# A helical minibinder against ribonuclease HII

The target is ribonuclease HII from a Bacillota bacterium. All structures and outcomes described here are computed, and none comes from a binding measurement.

Target sequence: MEKKNKTEDPLWREQEGKRLEAMFQLESELLAAGYRVIAGVDEVGRGPLAGPVVAAAAIIPPGTFIAKLDDSKKLTAKQRDAVYGQILDLKIPYGLGQASVQEIDQLNILKASRLAMMRAVQNLPDEPDYLLLDGHAWPGIKLQHRGVVGGDALSLSIAAASVIAKVTRDRLMVDLDQAFPGYGFAKHKGYPTPQHYAALARYGPSLLHRQSFNLHLPSAIGQAVGTEEK

Starting binder, 86 residues: MSRADRILFMRHPVLGRIMLVLQVIMNVEEAKVGGYENATPAQKRQNVRNLRAHARKFLRDQGKSRRARRRIIALYLRIYRAAKAQ

Co-folded model of the target and the binder:
């Protein structure tokens, strides 16, 4: 039986190389302009009811081949794991950051996401001189930078960051389910599913729950011990 | 702790994620006492004891040996204390 894995097919690899090169266009333009260390940055976990926001920053060297690297949302969990494995095997430089549930509640989800992204940049092994940020830029960034709307589909560095952040946060939530059992975090990753809301109704929110989010809990007035105070 | 040391540990696929979990556990302990800045010295010491207890259980369930658990917790606490000293 001949091999059926298309990632080893020379014709497929040639076409994939062209796709990856096209996704590296923004980085190539910045390198040609004289920048030396370009980092792509992305976050995951804005929508969940529980757990932190996780961000990643990644530096992709020119000519890097990572089969099927793409926007993490376009990949299956199995494909994301395979892409993540290649990132690790190639020793792609990356940094991780997170913003806690407490920081999300104190700031807001938008500002907490930005905090996580800058922490990821700070944890890079090399200091970047240009940032490609998924989405819109924001005031106060000290490094040269550009927001790239839909950047995880347009920039290879942002795509790598998207996969790293997604795999990391998904595995973090599995680990947190072990540490904080009962809510189903291993399955729903903290997202607003029927299973999650049912656990919230049964057990109430944990300290991993984002109190600033709508958790669909009965009001304290409506829960009062059956007395009709209306 | 140096930047190079932090980067080395965060690059490890399992160890980096474990450090994030331990930070989440500690964030929960801090929230119980109104945040690190509001905690008394006794509360801060209790938070460390609670972290160690939770981390030992978590790392044991992850299959880490007693020696590995001790080293991982010590590393986390060194990073945590360095961050708080700033």
């Amino acid at each position: 039986m001949e091999k059926k894995n298309k990632t080893e097919d020379p014709l497929w690899r040639e076409q994939e190389g062209k796709r990856l090169e096209a996704m590296f266009q923004l980085e190539s333009e910045l390198l040609a302009a004289g920048y030396r260390v370009i980092a792509g940055v992305d976050e995951v976990g804005r929508g969940p009811l529980a757990g932190p926001v996780v961000a990643a920053a990644a530096i992709i060297p020119p000519g890097t081949f990572i089969a099927k690297l793409d926007d993490s949302k376009k990949l299956t969990a199995k494909q994301r794991d395979a892409v993540y494995g290649q990132i690790l095997d190639l020793k792609i430089p990356y940094g991780l950051g997170q913003a806690s549930v407490q920081e999300i509640d104190q700031l807001n989800i938008l500002k907490a996401s930005r905090l996580a992204m800058m922490r990821a940049v700070q944890n890079l092994p090399d200091e970047p001189d240009y940032l490609l940020l998924d989405g819109h830029a924001w005031p106060g960034i000290k490094l040269q930078h550009r927001g790239v709307v839909g950047g995880d589909a347009l920039s290879l560095s942002i795509a790598a960051a998207s996969v790293i952040a997604k795999v990391t946060r998904d595995r973090l939530m599995v680990d947190l389910d072990q540490a904080f059992p009962g809510y189903g975090f291993a399955k729903h990753k903290g997202y607003p599913t029927p299973q999650h809301y049912a656990a919230l109704a049964r057990y109430g929110p944990s300290l991993l729950h984002r109190q600033s989010f709508n958790l669909h809990l009965p009001s304290a007035i409506g829960q009062a011990v059956g007395t009709e105070e209306k | 702790m140096s930047r190079a040391d932090r980067i080395l540990f965060m690059r490890h696929p399992v160890l980096g994620r474990i450090m994030l979990v331990l930070q989440v556990i500690m964030n929960v302990e801090e929230a119980k006492v109104g945040g690190y800045e509001n905690a008394t010295p006794a509360q801060k010491r209790q938070n460390v004891r609670n972290l160690r207890a939770h981390a030992r259980k978590f790392l044991r369930d992850q299959g880490k040996s007693r020696r590995a658990r001790r080293r991982i917790i010590a590393l986390y606490l060194r990073i945590y204390r360095a961050a708080k000293a700033q």

The binder meets the target with three helices. Helix 1 lies against the target's Q122–P125 segment and the strand residue Y94. Helix 2 makes the longest contact: its R17 forms a salt bridge with target D175, while V21, V24, I25 and V28 run across a nonpolar surface that includes target L172, L176, F180, L207 and L208. Helix 3 brings F58, D61 and Q62 to the helical face bearing target D175 and Q178.

Mutations are always in the binder. Each mutant is made from, and compared with, the reference, meaning the best design so far. Its mutations are carried forward only if it becomes the new reference.

## L20V and D61E

Binder L20 rests on target Q98 and shares a backbone hydrogen bond with it, while D61 lies against target Q178. With valine and glutamate in their places, computed binding goes up, and the mutant becomes the reference.

V20 touches both Q98 and L172, and E61 hydrogen-bonds to Q178. Elsewhere, binder M10 settles on target P93 and Y94, and binder H54 bonds to the backbone of target A179. A snugger fit at 20 or a longer reach at 61 could be responsible, but this pair cannot separate them.

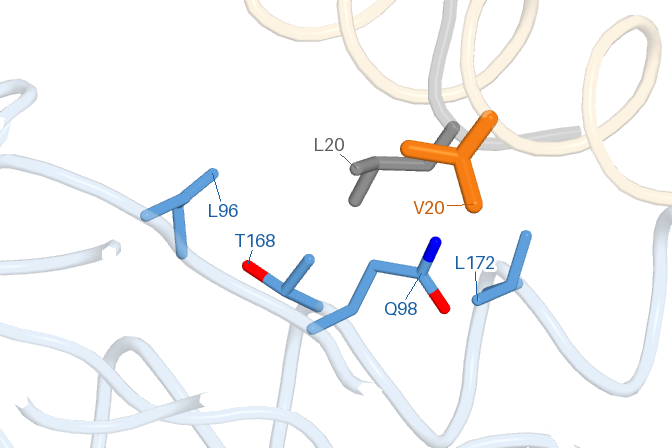
L20V beside target L96, Q98, T168 and L172, with the old side chain in gray, the new one in orange and target residues in blue. Throughout, dashed lines are the polar contacts of just the one model drawn; the discussion ignores those that don't recur across predictions.

## F58R and E61W

The ring of F58 covers target D175, Q178 and A179, and E61 hydrogen-bonds to Q178. Changing both is predicted to destabilize the complex severely.

R58 only grazes Q178 and A179, forming no salt bridge with D175, and W61 hardly reaches Q178. The loss of ring packing, of hydrogen bonds, or of both probably accounts for the result.

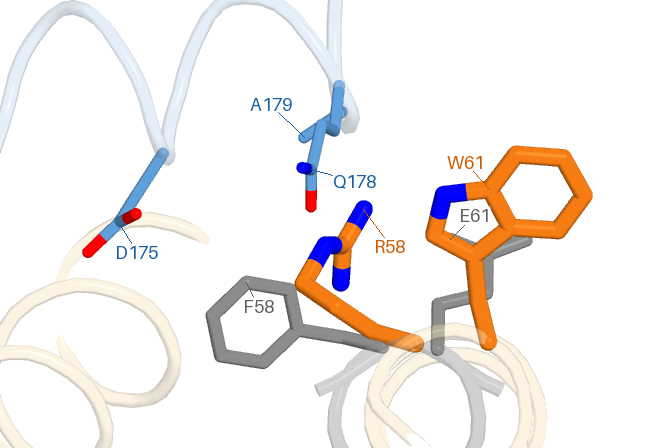
F58R and E61W near target D175, Q178 and A179.

## A31F and H54M

A31 makes glancing contact with target Q102 and L207. H54 sits on target F180 and bonds to the A179 backbone. The double mutant is predicted to bind much worse.

F31 does find L207, but M54 has no lasting partner. Methionine lacks histidine's ring and its hydrogen-bond donor, which may outweigh the new contact, although the bulk of F31 could also contribute.

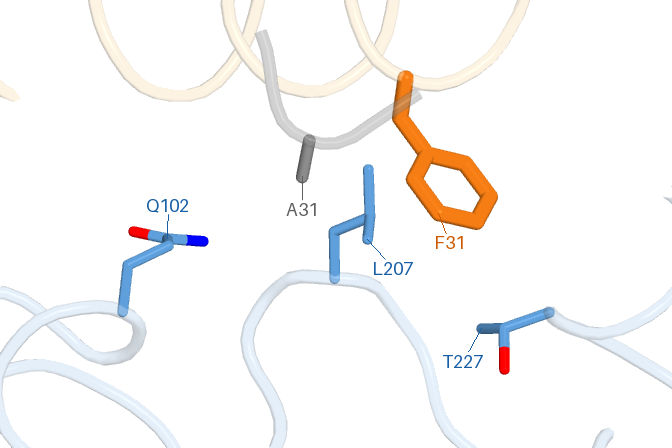
A31F with target Q102, L207 and T227.

## M10Q and Q62K

M10 nestles against target P93, Y94 and P125, with a backbone hydrogen bond to Y94. Q62 hydrogen-bonds to target Q178. Predicted affinity is higher with the two mutations, and this mutant takes over as the reference.

Q10 keeps the backbone bond and adds another hydrogen bond to the Y94 backbone, but gives up both prolines. K62 lies along Q178 and forms a salt bridge with D175. Pairing with that carboxylate is a plausible source of the gain, though this comparison alone cannot assign it.

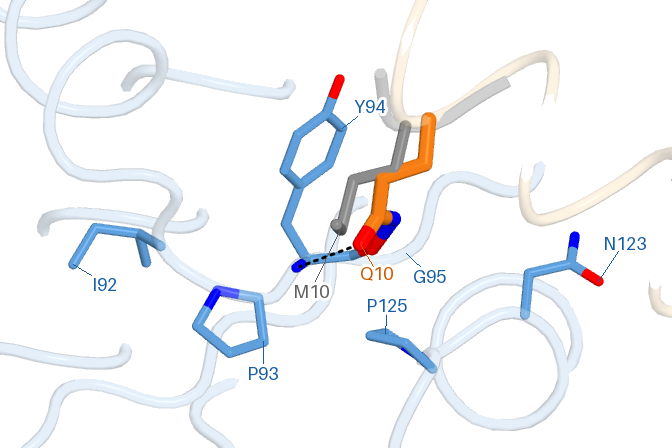
M10Q among target I92, P93, Y94, G95, N123 and P125.

## R17M

R17 forms a salt bridge with target D175 while lying against target R171, close to a like charge. When methionine replaces it, computed binding goes down sharply.

M17 touches T168 and R171, but the salt bridge is gone, as are contacts made by binder V21, I25 and H54. Any relief from repulsion seems to be worth less than arginine's hold on D175.

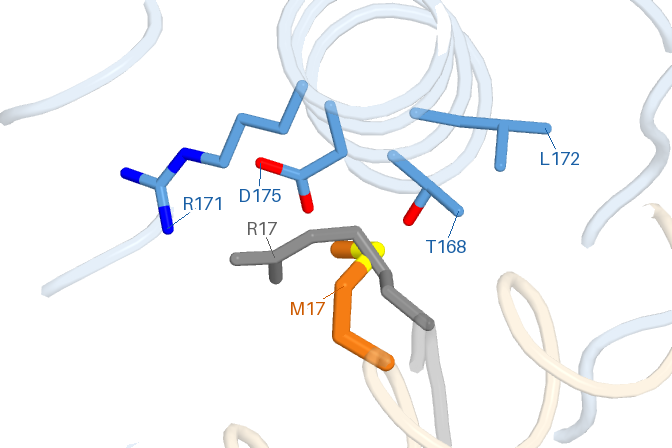
R17M with target T168, R171, L172 and D175.

## Q10M

Q10 touches target Y94 and makes two hydrogen bonds with its backbone. Returning to methionine is expected to enhance affinity, and the result is the new reference.

M10 regains P93 and P125 and retains the backbone bond. Nonpolar packing among these rings apparently counts for more than glutamine's extra hydrogen bond. This design differs from the L20V/D61E mutant only by Q62K, so the two successive gains also show that lysine is favored at 62.

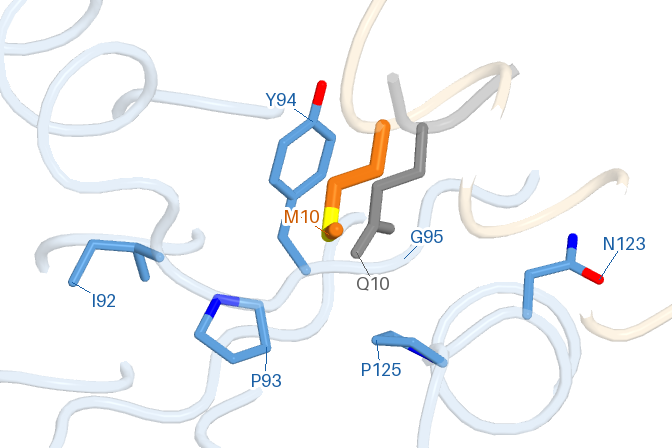
Q10M among target I92, P93, Y94, G95, N123 and P125.

## I25R and E61D

I25 leans on target F180, while E61 now only brushes target Q178. These two mutations are expected to reduce affinity greatly.

R25 stays on F180 and adds a hydrogen bond to the A179 backbone, and D61 remains marginal. Farther away, binder R3 and R6 lose their polar links to target L124–D126. The local contacts do not explain so large a loss; a charge beside F180 may disturb how the binder sits.

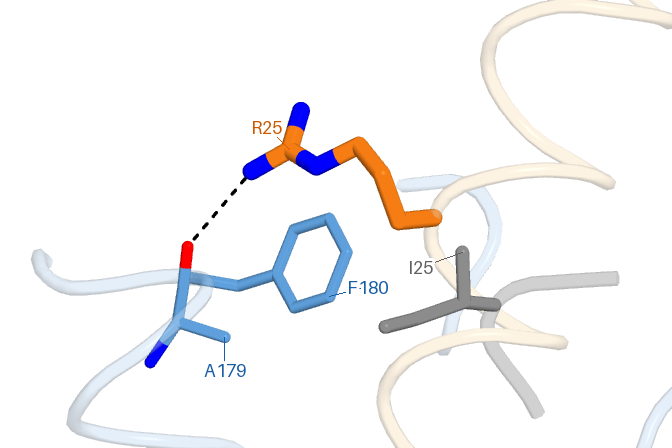
I25R next to target A179 and F180.

## V24N and V28K

V24 fits against target L176, F180 and L208, and V28 against F180 and L207. With asparagine and lysine here, predicted affinity is far lower.

No reliable bound arrangement emerges, so new contacts cannot be described. Burying an amide and a charge against leucine and phenylalanine would likely cost them their water without supplying other partners.

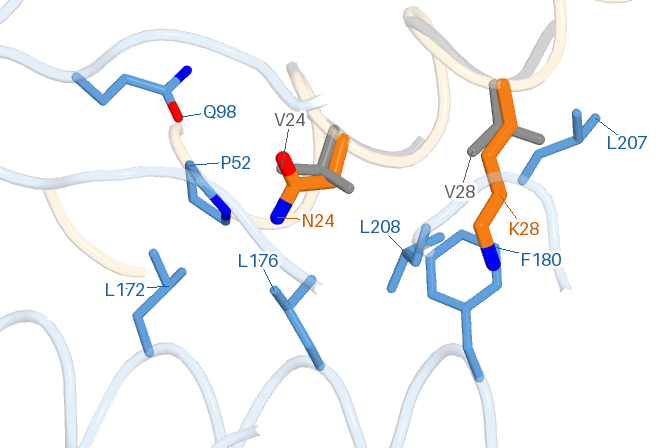
V24N and V28K, laid onto the reference pose, with target P52, Q98, L172, L176, F180, L207 and L208.

## R17N and V28N

R17 contacts target T168 and R171 and pairs with D175, while V28 spans target F180 and L207. Placing asparagine at both is predicted to destabilize the complex strongly.

N17 touches L172 and bonds to the T168 backbone, but offers D175 no charge. N28 keeps L207 and loses F180. Either the missing salt bridge or the thinner nonpolar contact could drive the loss.

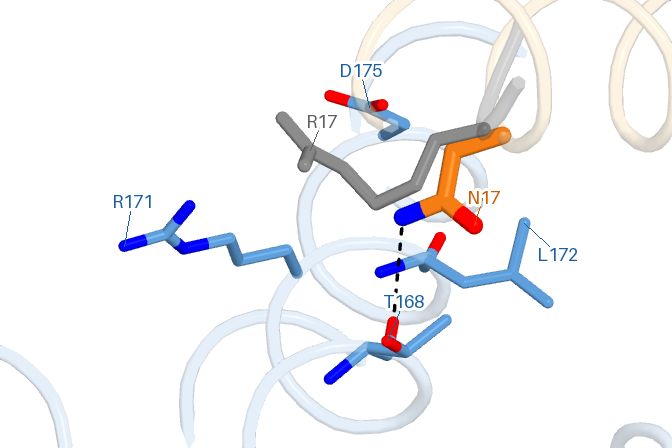
R17N with target T168, R171, L172 and D175.

## R52L and H54K

Binder R52 has no persistent target contact, whereas H54 engages target F180 and the A179 backbone. Computed binding goes down steeply for this mutant.

Neither L52 nor K54 holds on to the target. Position 54 is the likelier cause, since it had contacts to lose: lysine can donate hydrogen bonds, but its flexible chain seems a poor substitute for a flat ring. An effect of R52L is not excluded.

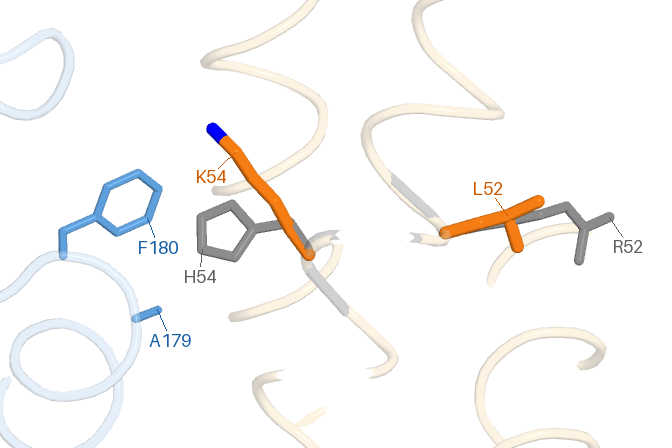
H54K and R52L, shown with target A179 and F180.

## R3E and H54D

R3 forms a salt bridge with target D126 and bonds to the P125 backbone, and H54 holds target A179 and F180. With acids at both positions, the design is predicted to bind far worse.

Both new residues disengage. E3 would be repelled by D126, and D54 can neither donate to a backbone carbonyl nor supply a ring for F180. Their separate costs are unknown.

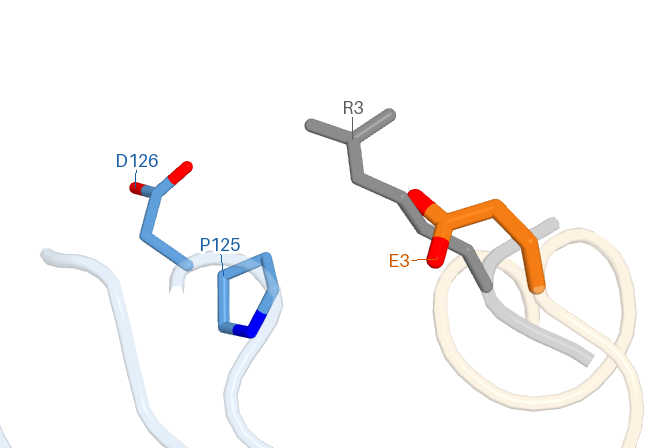
R3E near target P125 and D126.

## F9L

F9 makes only slight contact with target Y94. Leucine leaves computed binding essentially unchanged, and the reference keeps F9.

L9 is just as distant from Y94. This peripheral position apparently has no need of an aromatic ring.

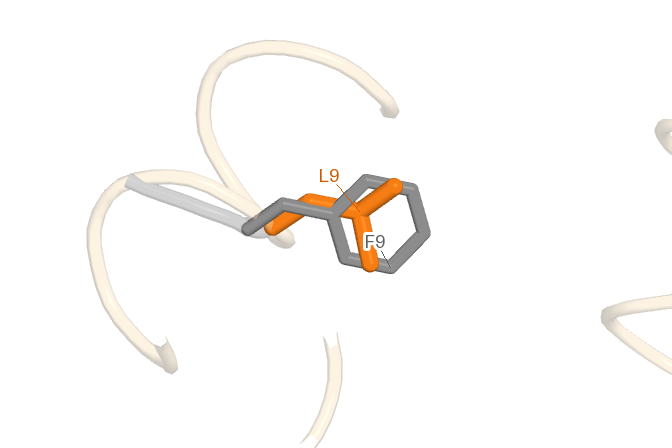
F9L, with no target residue near enough to be drawn.

## V20L

V20 sits against target Q98 and L172. Restoring the original leucine makes predicted affinity much lower.

L20 keeps Q98 but loses L172, and helix 1 rearranges its contacts, giving up the salt bridge from binder R3 to target D126. The longer side chain seems to fit less well and to shift the binder. This single mutation supports a role for valine in the earlier L20V/D61E gain.

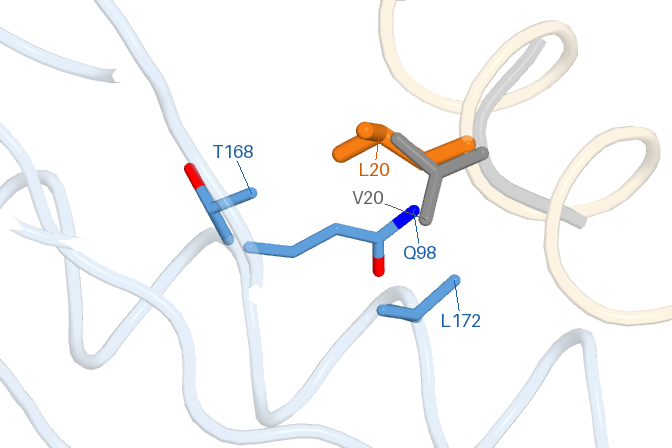
V20L with target Q98, T168 and L172.

## M10A

M10 contacts target P93, Y94 and P125. Trimming it to alanine is expected to reduce affinity.

A10 touches only target N123, and binder R3 and R6 lose their bonds to target L124–D126. Together with the glutamine result, this suggests that a long nonpolar side chain best seats helix 1.

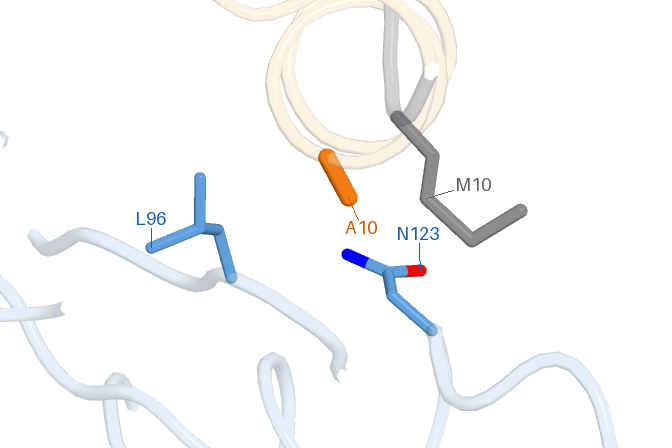
M10A with target L96 and N123, the reference binder being laid onto the new pose.

## N27R and A31G

N27 skims target S100 and Q102, and A31 rests on Q102. Computed binding goes down markedly when they become arginine and glycine.

R27 gains a hydrogen bond to Q102, but G31 makes no stable contact, and helix 1 loses polar links to target L124–D126. Glycine may loosen helix 2, or arginine may push it out of place.

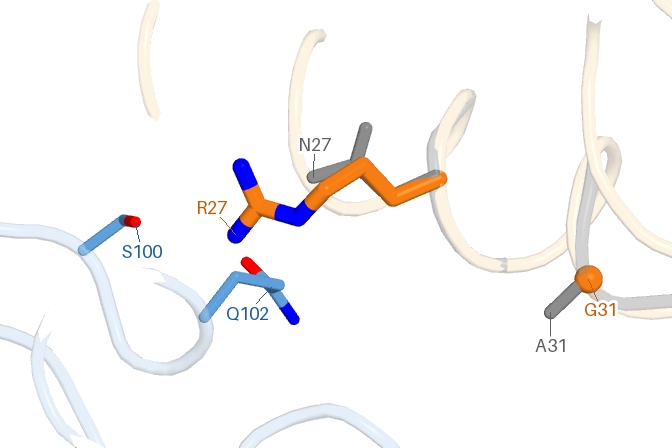
N27R and A31G with target S100 and Q102, the reference binder being laid onto the new pose.

## R17K

R17 lies along target T168 and R171 and pairs with D175. The lysine mutant is predicted to bind much worse.

The modelling finds no dependable placement for this binder. Positive charge alone thus seems insufficient. Arginine's reach and its flat guanidinium group, able to donate several hydrogen bonds, may supply what methionine, asparagine and lysine all lack.

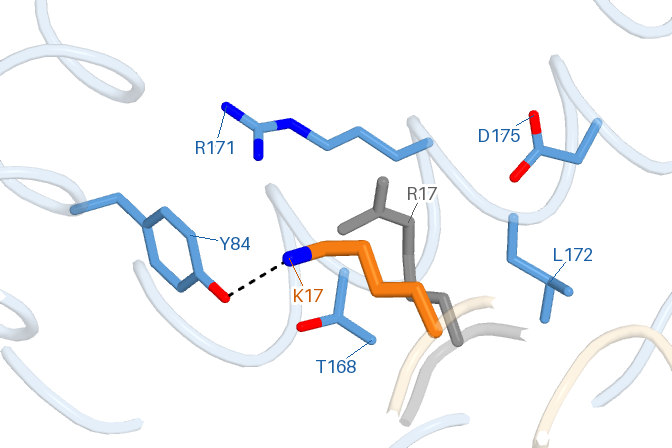
R17K with target Y84, T168, R171, L172 and D175.

## M1R and F9K

M1 and F9 make only fleeting contact with target N123 and Y94, respectively. Predicted affinity is lower when both become basic.

R1 stays marginal and K9 lies against N123, while binder R3 loses target P125 and D126, and binder P13 loses target L88. Extra charge on the already basic first helix may shift it, but the cause is uncertain.

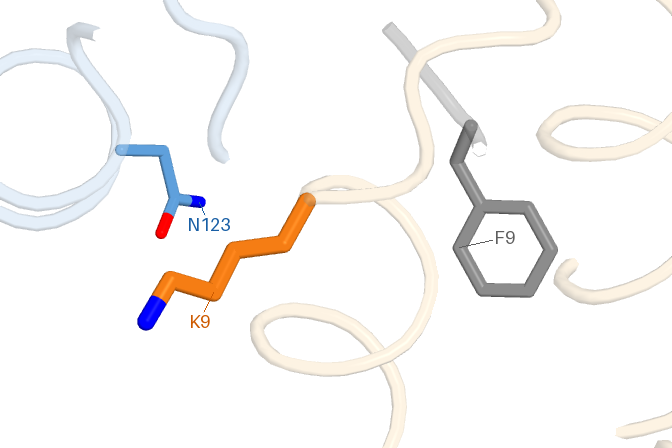
F9K beside target N123, the reference binder being laid onto the new pose.

## What this target asks of a binder

The best design carries L20V, D61E and Q62K, with methionine restored at 10. It is predicted to bind far better than the starting design, and its modelled interface is a confident one.

Final binder: MSRADRILFMRHPVLGRIMVVLQVIMNVEEAKVGGYENATPAQKRQNVRNLRAHARKFLREKGKSRRARRRIIALYLRIYRAAKAQ

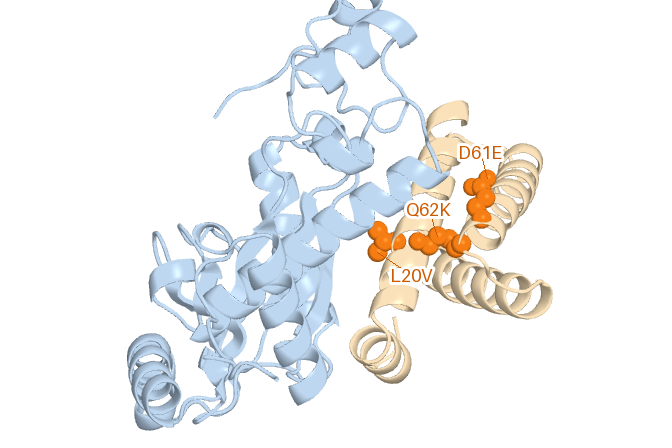
The whole final complex, with the target in pale blue, the binder in pale orange and side chains that differ from the start as orange spheres.

The predictions favor a nonpolar stripe on helix 2, flanked by well-placed basic residues. Single-residue comparisons give the firmest preferences: methionine at 10 for target P93, Y94 and P125; compact valine at 20 for Q98 and L172; and arginine at 17 and lysine at 62, both pairing with D175.

Paired mutations suggest the rest. V24, I25 and V28 suit the target's L176, F180, L207 and L208 surface. The rings of H54 and F58 cover the target from D175 to F180, and R3 meets target D126. Position 9 accepts leucine as readily as phenylalanine, and the separate value of E61 is unresolved.

The predictions argue against polar or charged residues in the stripe, a longer side chain at 20, a short or polar one at 10, and even lysine in place of R17. They also caution against chasing hydrogen bonds: Q10, N17, R25 and R27 each add one, yet each belongs to a design with lower predicted affinity than the one that keeps the original residues.